# Refining a minibinder against a helix-turn-helix transcriptional regulator

The target was a helix-turn-helix transcriptional regulator, possibly represented here by a single domain. Its binding site was a largely helical surface of hydrophobic side chains interspersed with charged ones.

Target sequence: MDNRLKELRKQNGISLKKLSQKLNELYGVTVSDSQLSYYENGKRSPRNGKVWIYLATFFNVPVGYLLGYQDDQKVYDSRSSPHSQKNLDFLKDIEEVKKIKTDTLIALEFIEHICSRLSQYEVVKPDSYASDIENILDTLLDFLSDLERIEDSLTK

Starting binder, 87 residues: DKDLEELLDELEELVKDSDFAEQVKALKEHLKKGKKSDYSKFFSAFKDFLEEILDSVEKGELPVKVLIKGMSIFVKFLPSAYKRLRR

A model of the two together, with the target as the first chain:
């Protein structure tokens, strides 16, 4: 995961150990400095998205900025809060778009798999379905493009 | 937005004389529930259904137009599901 945790931590001049202590002191959250190291380097994600909300709150940025989905923090800084419904709604929106995008990619791979199997079995002539397959693939690729634009909109 | 139920009715007619008629009825029931928790079951069930259709087409037991119709329904489901989840 490509996030801004390390960048924000270094900009604030705070060690991983100190950040771990501050999260516990301010929010009652137990997150070790080793866990924070994994998160900031993109090697693991917290299983509970609330950790990201606490981090975003600590650094006073929108959670989307921290997670790398937004390049701009200015619009939401004055109204952001640790547990604001806006940050929770944003995380849900990202998760839903990512889920549908993943399923769309699975569907595309599956259709290509079907086409590959049909071409290996010379019982079915490709000319009889080539145009229909092109329309199906175009539908998937158009939707994938729409999802990528929506995802980009959520990150900018 | 195209009516997925209408498309599934057309598919059911295409397969009414085969063992697949009951599977299409099951797919229609998944779609009618309309709950978020049923999206994953519908996606998985339809994918499994298409694999079975493909097997039958490869054996010459089912015309390829059934598979094509099924795939068209499958890919049109995704934008409809997105609207239901978020808009």

All structures and binding outcomes here were computed by prediction, not measured. The binder's third and fourth helices lay against the site. Each step made replacements in the template, the best binder so far, and was compared with it.

## Step 1: K47M

The predicted effect of K47M was positive. In the binder's third helix, lysine had rested on target F110, and methionine kept that contact while adding I106. An uncharged, flexible chain probably suited this hydrophobic patch better. M47 entered the template.

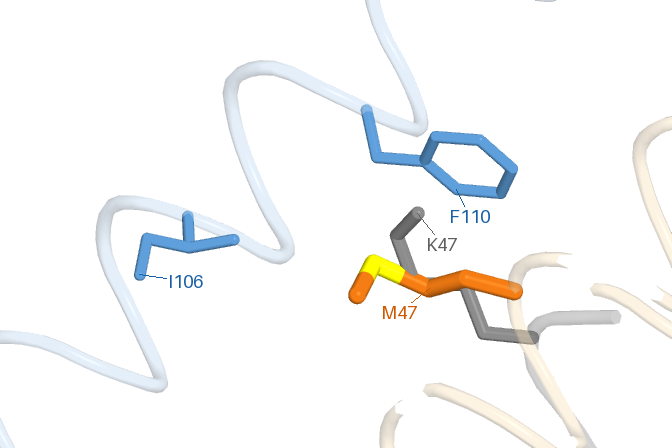
K47M beside target I106 and F110, with the old side chain gray, the new one orange and target residues blue. Each close-up shows one of several predicted models, with close polar atoms joined by dashes; only those that persist from model to model count as bonds in the text.

## Step 2: E58I

E58I was predicted to stabilize the complex. At the end of the third helix, glutamate had formed a salt bridge with target R117 and touched Y121. Isoleucine packed against both, suggesting that nonpolar contact was worth more here than the charge pair. I58 was carried forward.

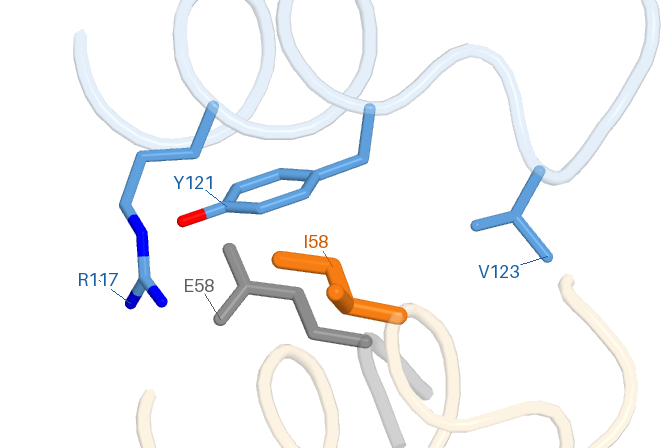
E58I with target R117, Y121 and V123.

## Step 3: F43I

With F43I, predicted affinity was lower. The third-helix phenylalanine had spanned target D103, I106 and A107, whereas isoleucine reached only D103. Binder Y39 also lost its hydrogen bond to D103. The ring's breadth seemed to matter, and F43 stayed.

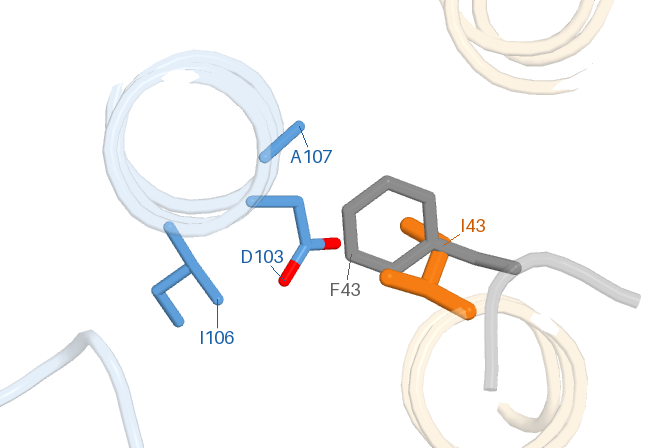
F43I with target D103, I106 and A107.

## Step 4: L85F

L85F left predicted binding about the same. Near the end of the fourth helix, leucine had touched target I100, while phenylalanine found no steady partner. New contacts elsewhere, including a hydrogen bond from binder Y82 to target D103, may have compensated. The template kept L85.

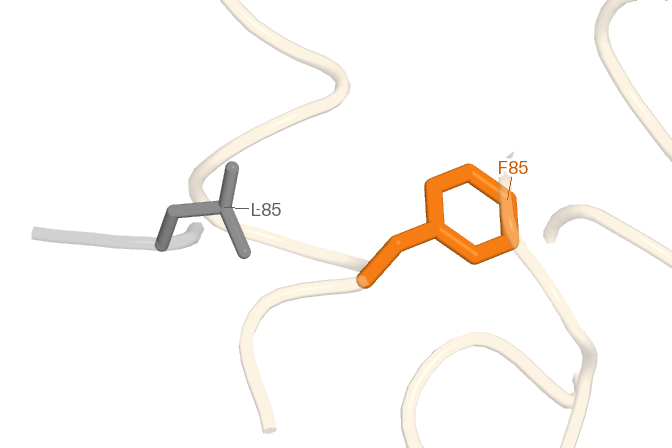
L85F, with the old binder laid onto the new pose and no target residue close enough to draw.

## Step 5: E61K and R86N

Together, E61K and R86N had a neutral predicted effect. Binder position 61, in a loop, had no consistent target contact with either charge. At the binder's tip, N86 gave up arginine's salt bridge with target D93 and only grazed F90, L91 and E96. Neither replacement was kept.

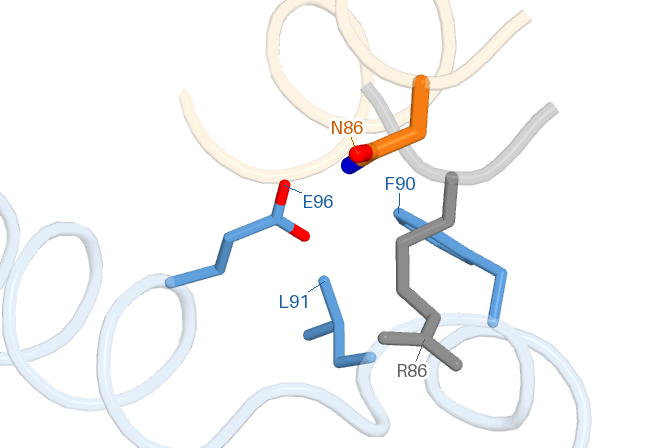
R86N near target F90, L91 and E96, with the old binder laid onto the new pose.

## Step 6: L67G

L67G was predicted to destabilize the complex severely. The fourth-helix leucine had nestled against target I114 and L118. With glycine, no reliable binding arrangement emerged, so the new contacts were unknown. Removing the side chain plausibly left a hydrophobic cavity and loosened the helix. L67 stayed.

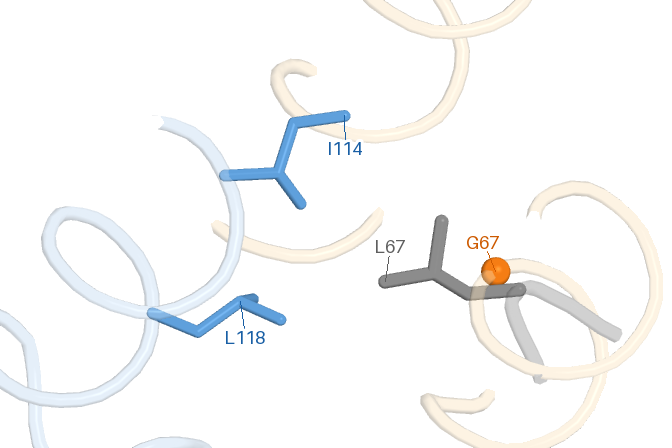
L67G with target I114 and L118.

## Step 7: F43K

For F43K, the predicted effect was negative. Lysine formed a salt bridge with target D103 but gave up the ring's contacts with I106 and A107, and binder Y39 again lost its hydrogen bond. As with isoleucine, lost hydrophobic coverage was the likely cost. The replacement was dropped.

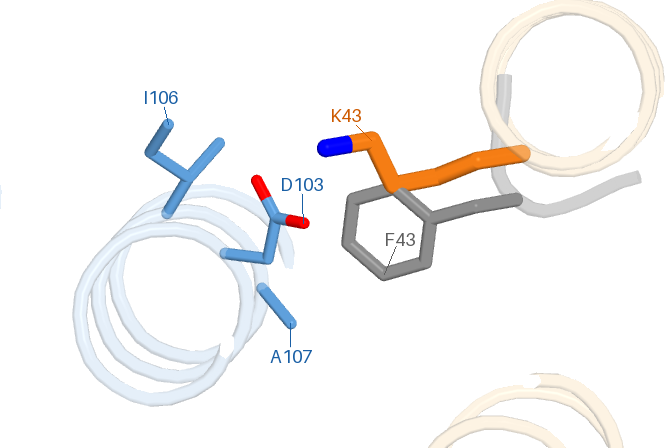
F43K with target D103, I106 and A107.

## Step 8: I58A and L67M

Combining I58A with L67M was predicted to diminish binding. Alanine kept target Y121 but no longer reached R117, while methionine kept I114 but lost L118. Either loss of packing could have been responsible, and the template retained both original residues.

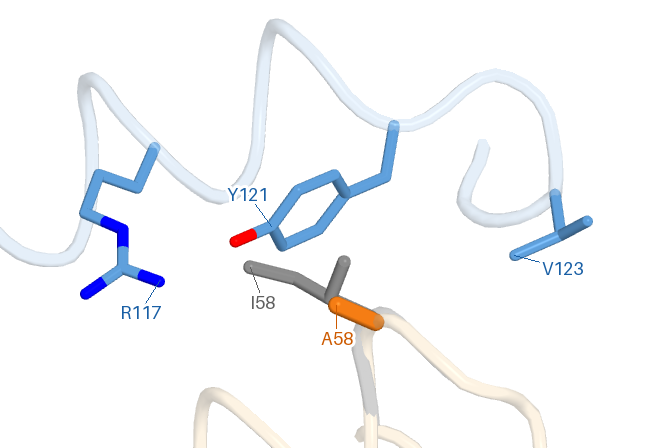
I58A with target R117, Y121 and V123.

## Step 9: L50F

After L50F, predicted affinity was far lower. Both side chains at this third-helix position touched target F110, so the direct contacts did not explain the drop. Binder Y82 lost target V97 and I150, hinting that the bulkier ring disturbed the wider fit. L50 was retained.

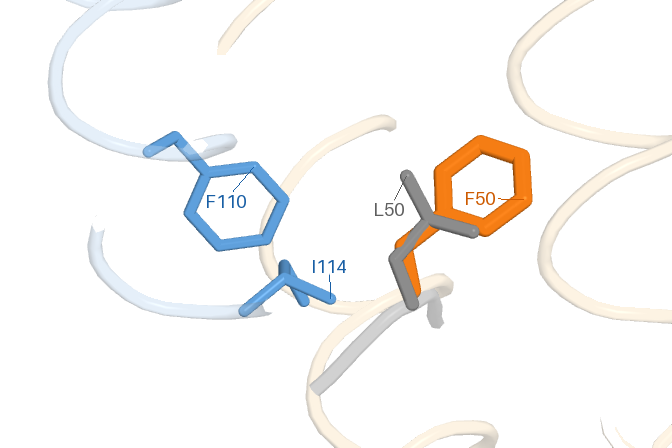
L50F with target F110 and I114.

## Step 10: E51D

E51D made little difference to predicted affinity. From the third helix, glutamate had made a hydrogen bond with target H113 and a salt bridge with R117. The shorter aspartate lost both and leaned on F110, suggesting that those polar links contributed little overall. E51 remained.

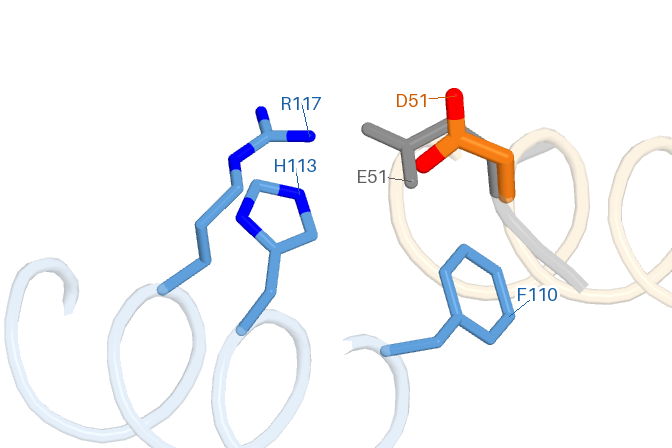
E51D with target F110, H113 and R117.

## Step 11: R86H

R86H was predicted neither to stabilize nor to destabilize the complex. Histidine rested against target F90 and D93 in place of arginine's salt bridge to D93. As in step 5, that bridge appeared dispensable. The template was unchanged.

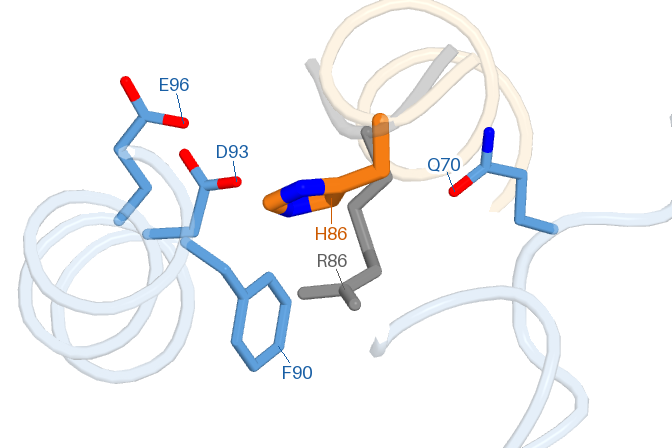
R86H near target Q70, F90, D93 and E96, with the old binder laid onto the new pose.

## Step 12: M47V and V57I

The pair M47V and V57I had a negative predicted effect. Valine at binder position 47 kept target F110 but fell short of I106. At 57, in the same helix, both side chains merely brushed target L118, V123 and V124. Methionine's lost reach was the likelier cause, though it was not tested alone. Both were discarded.

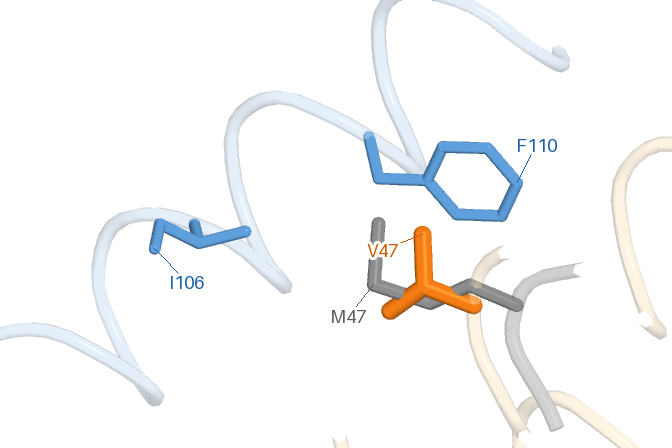
M47V with target I106 and F110.

## Step 13: V57T

With V57T, predicted affinity held roughly steady. Threonine still grazed target L118 and V123, though no longer V124. Such glancing contact probably explained why a hydroxyl group was tolerated. V57 stayed in the template.

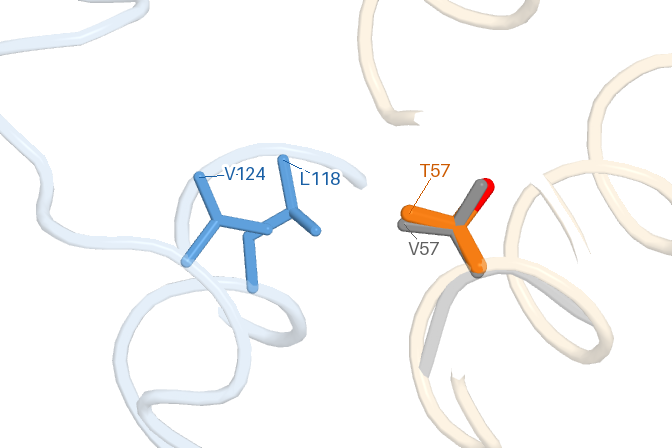
V57T with target L118 and V124.

## Step 14: L54E

L54E was predicted to diminish binding. The third-helix leucine had packed against target I114, R117 and L118. Glutamate gained a salt bridge with R117 but lost L118, and placing a charge beside I114 was probably costly. L54 was retained.

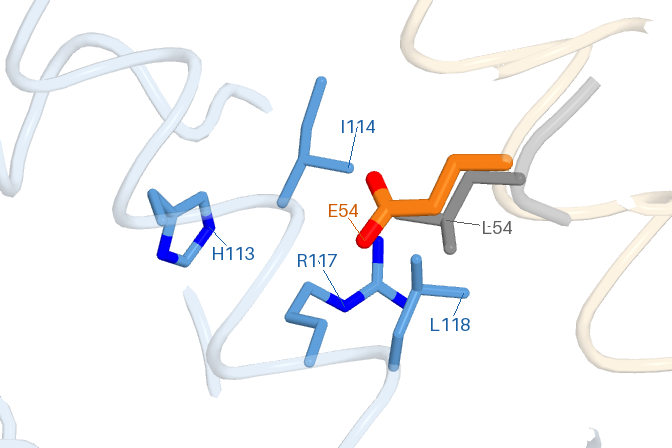
L54E with target H113, I114, R117 and L118.

## Step 15: D55N

The predicted effect of D55N was neutral. Aspartate's salt bridge from the third helix to target R117 became a hydrogen bond, so an uncharged polar partner seemed sufficient. The template kept D55.

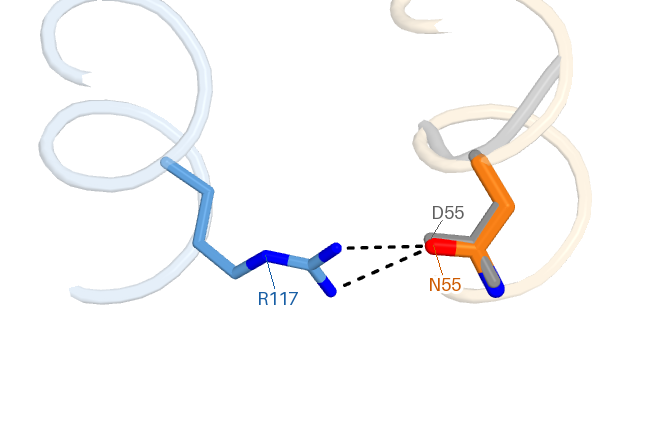
D55N near target R117, with the old binder laid onto the new pose.

## Step 16: E51Q

E51Q scarcely changed predicted binding. Glutamine preserved the hydrogen bond to target H113 but not the salt bridge to R117. Together with step 10, this suggested that the bridge was optional. E51 stayed.

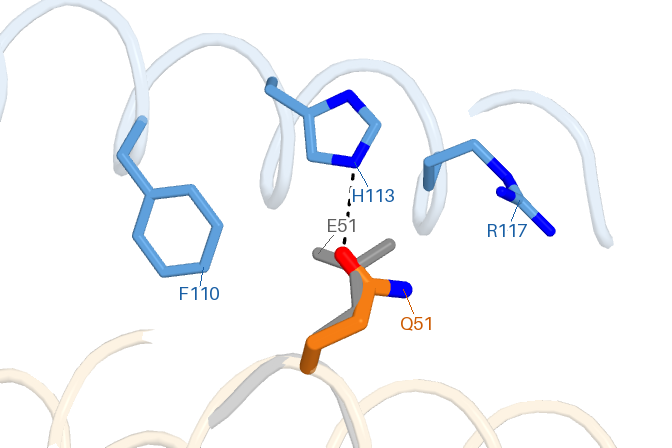
E51Q near target F110, H113 and R117, with the old binder laid onto the new pose.

## Step 17: R86F

For R86F, predicted affinity was essentially unchanged. Phenylalanine traded the salt bridge with target D93 for packing on E96 and I100, while binder L85 lost I100. One nonpolar contact may simply have replaced another. R86 remained.

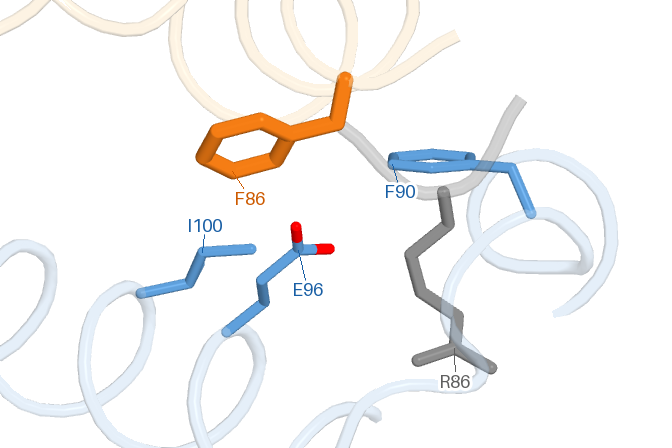
R86F near target F90, E96 and I100, with the old binder laid onto the new pose.

## Step 18: S40D and V75A

S40D and V75A together were predicted to boost binding. In the third helix, aspartate turned serine's hydrogen bond with target K99 into a salt bridge, although it sat near the like-charged D103. In the fourth, alanine kept target L140 but released I136 and T139. Binder S72 now touched I136, and binder L78 reached D103.

The smaller side chain may have let the helix settle differently, but neither replacement could be credited alone. Both entered the template.

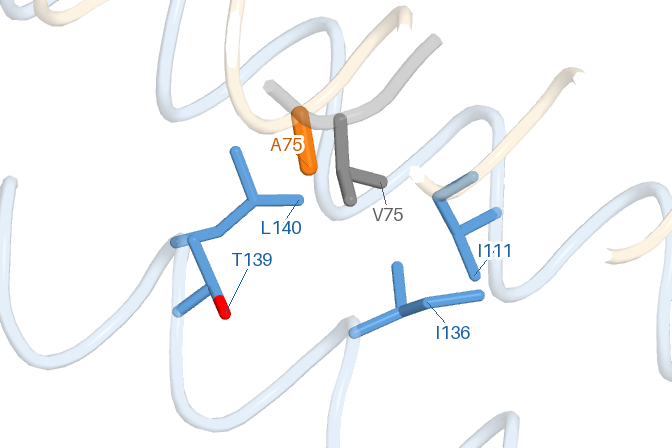
V75A with target I111, I136, T139 and L140.

## The resulting design

The best design overall carried S40D, K47M, E58I and V75A. Its predicted affinity was far higher than that of the starting binder, and its interface was modelled with confidence.

Final binder: DKDLEELLDELEELVKDSDFAEQVKALKEHLKKGKKSDYDKFFSAFMDFLEEILDSVIKGELPVKVLIKGMSIFAKFLPSAYKRLRR

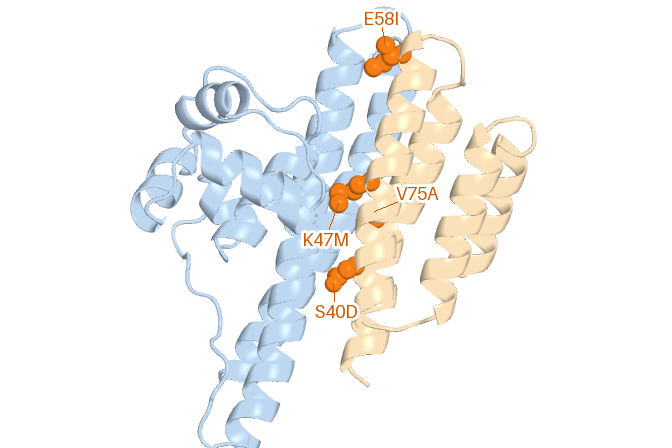
The whole final complex, with the target pale blue, the binder pale orange and side chains that differ from the start as orange spheres.

## What this target wants from a binder

The predictions favored well-fitted hydrophobic side chains along both binding helices. On the binder's third helix, that meant an aromatic ring at 43 over target D103 and I106, a long nonpolar chain at 47 reaching I106 and F110, and leucine at 50 against F110. Leucine at 54 and 67 covered target I114 and L118, and isoleucine at 58 met Y121.

Binder I68, M71, F74, L78, P79 and Y82 extended the nonpolar surface, including onto target I133, I136, F143 and L147, but were never varied. Aspartate at 40, facing target K99, and alanine at 75, facing L140, were favored as a pair.

Binder positions 51, 55, 57, 61, 85 and 86 tolerated the replacements tried, and the salt bridges from 51, 55 and 86 each appeared expendable. The predictions argued against glycine at 67, a bulky ring at 50, giving up the ring at 43, and trading hydrophobic packing at 43 or 54 for a salt bridge.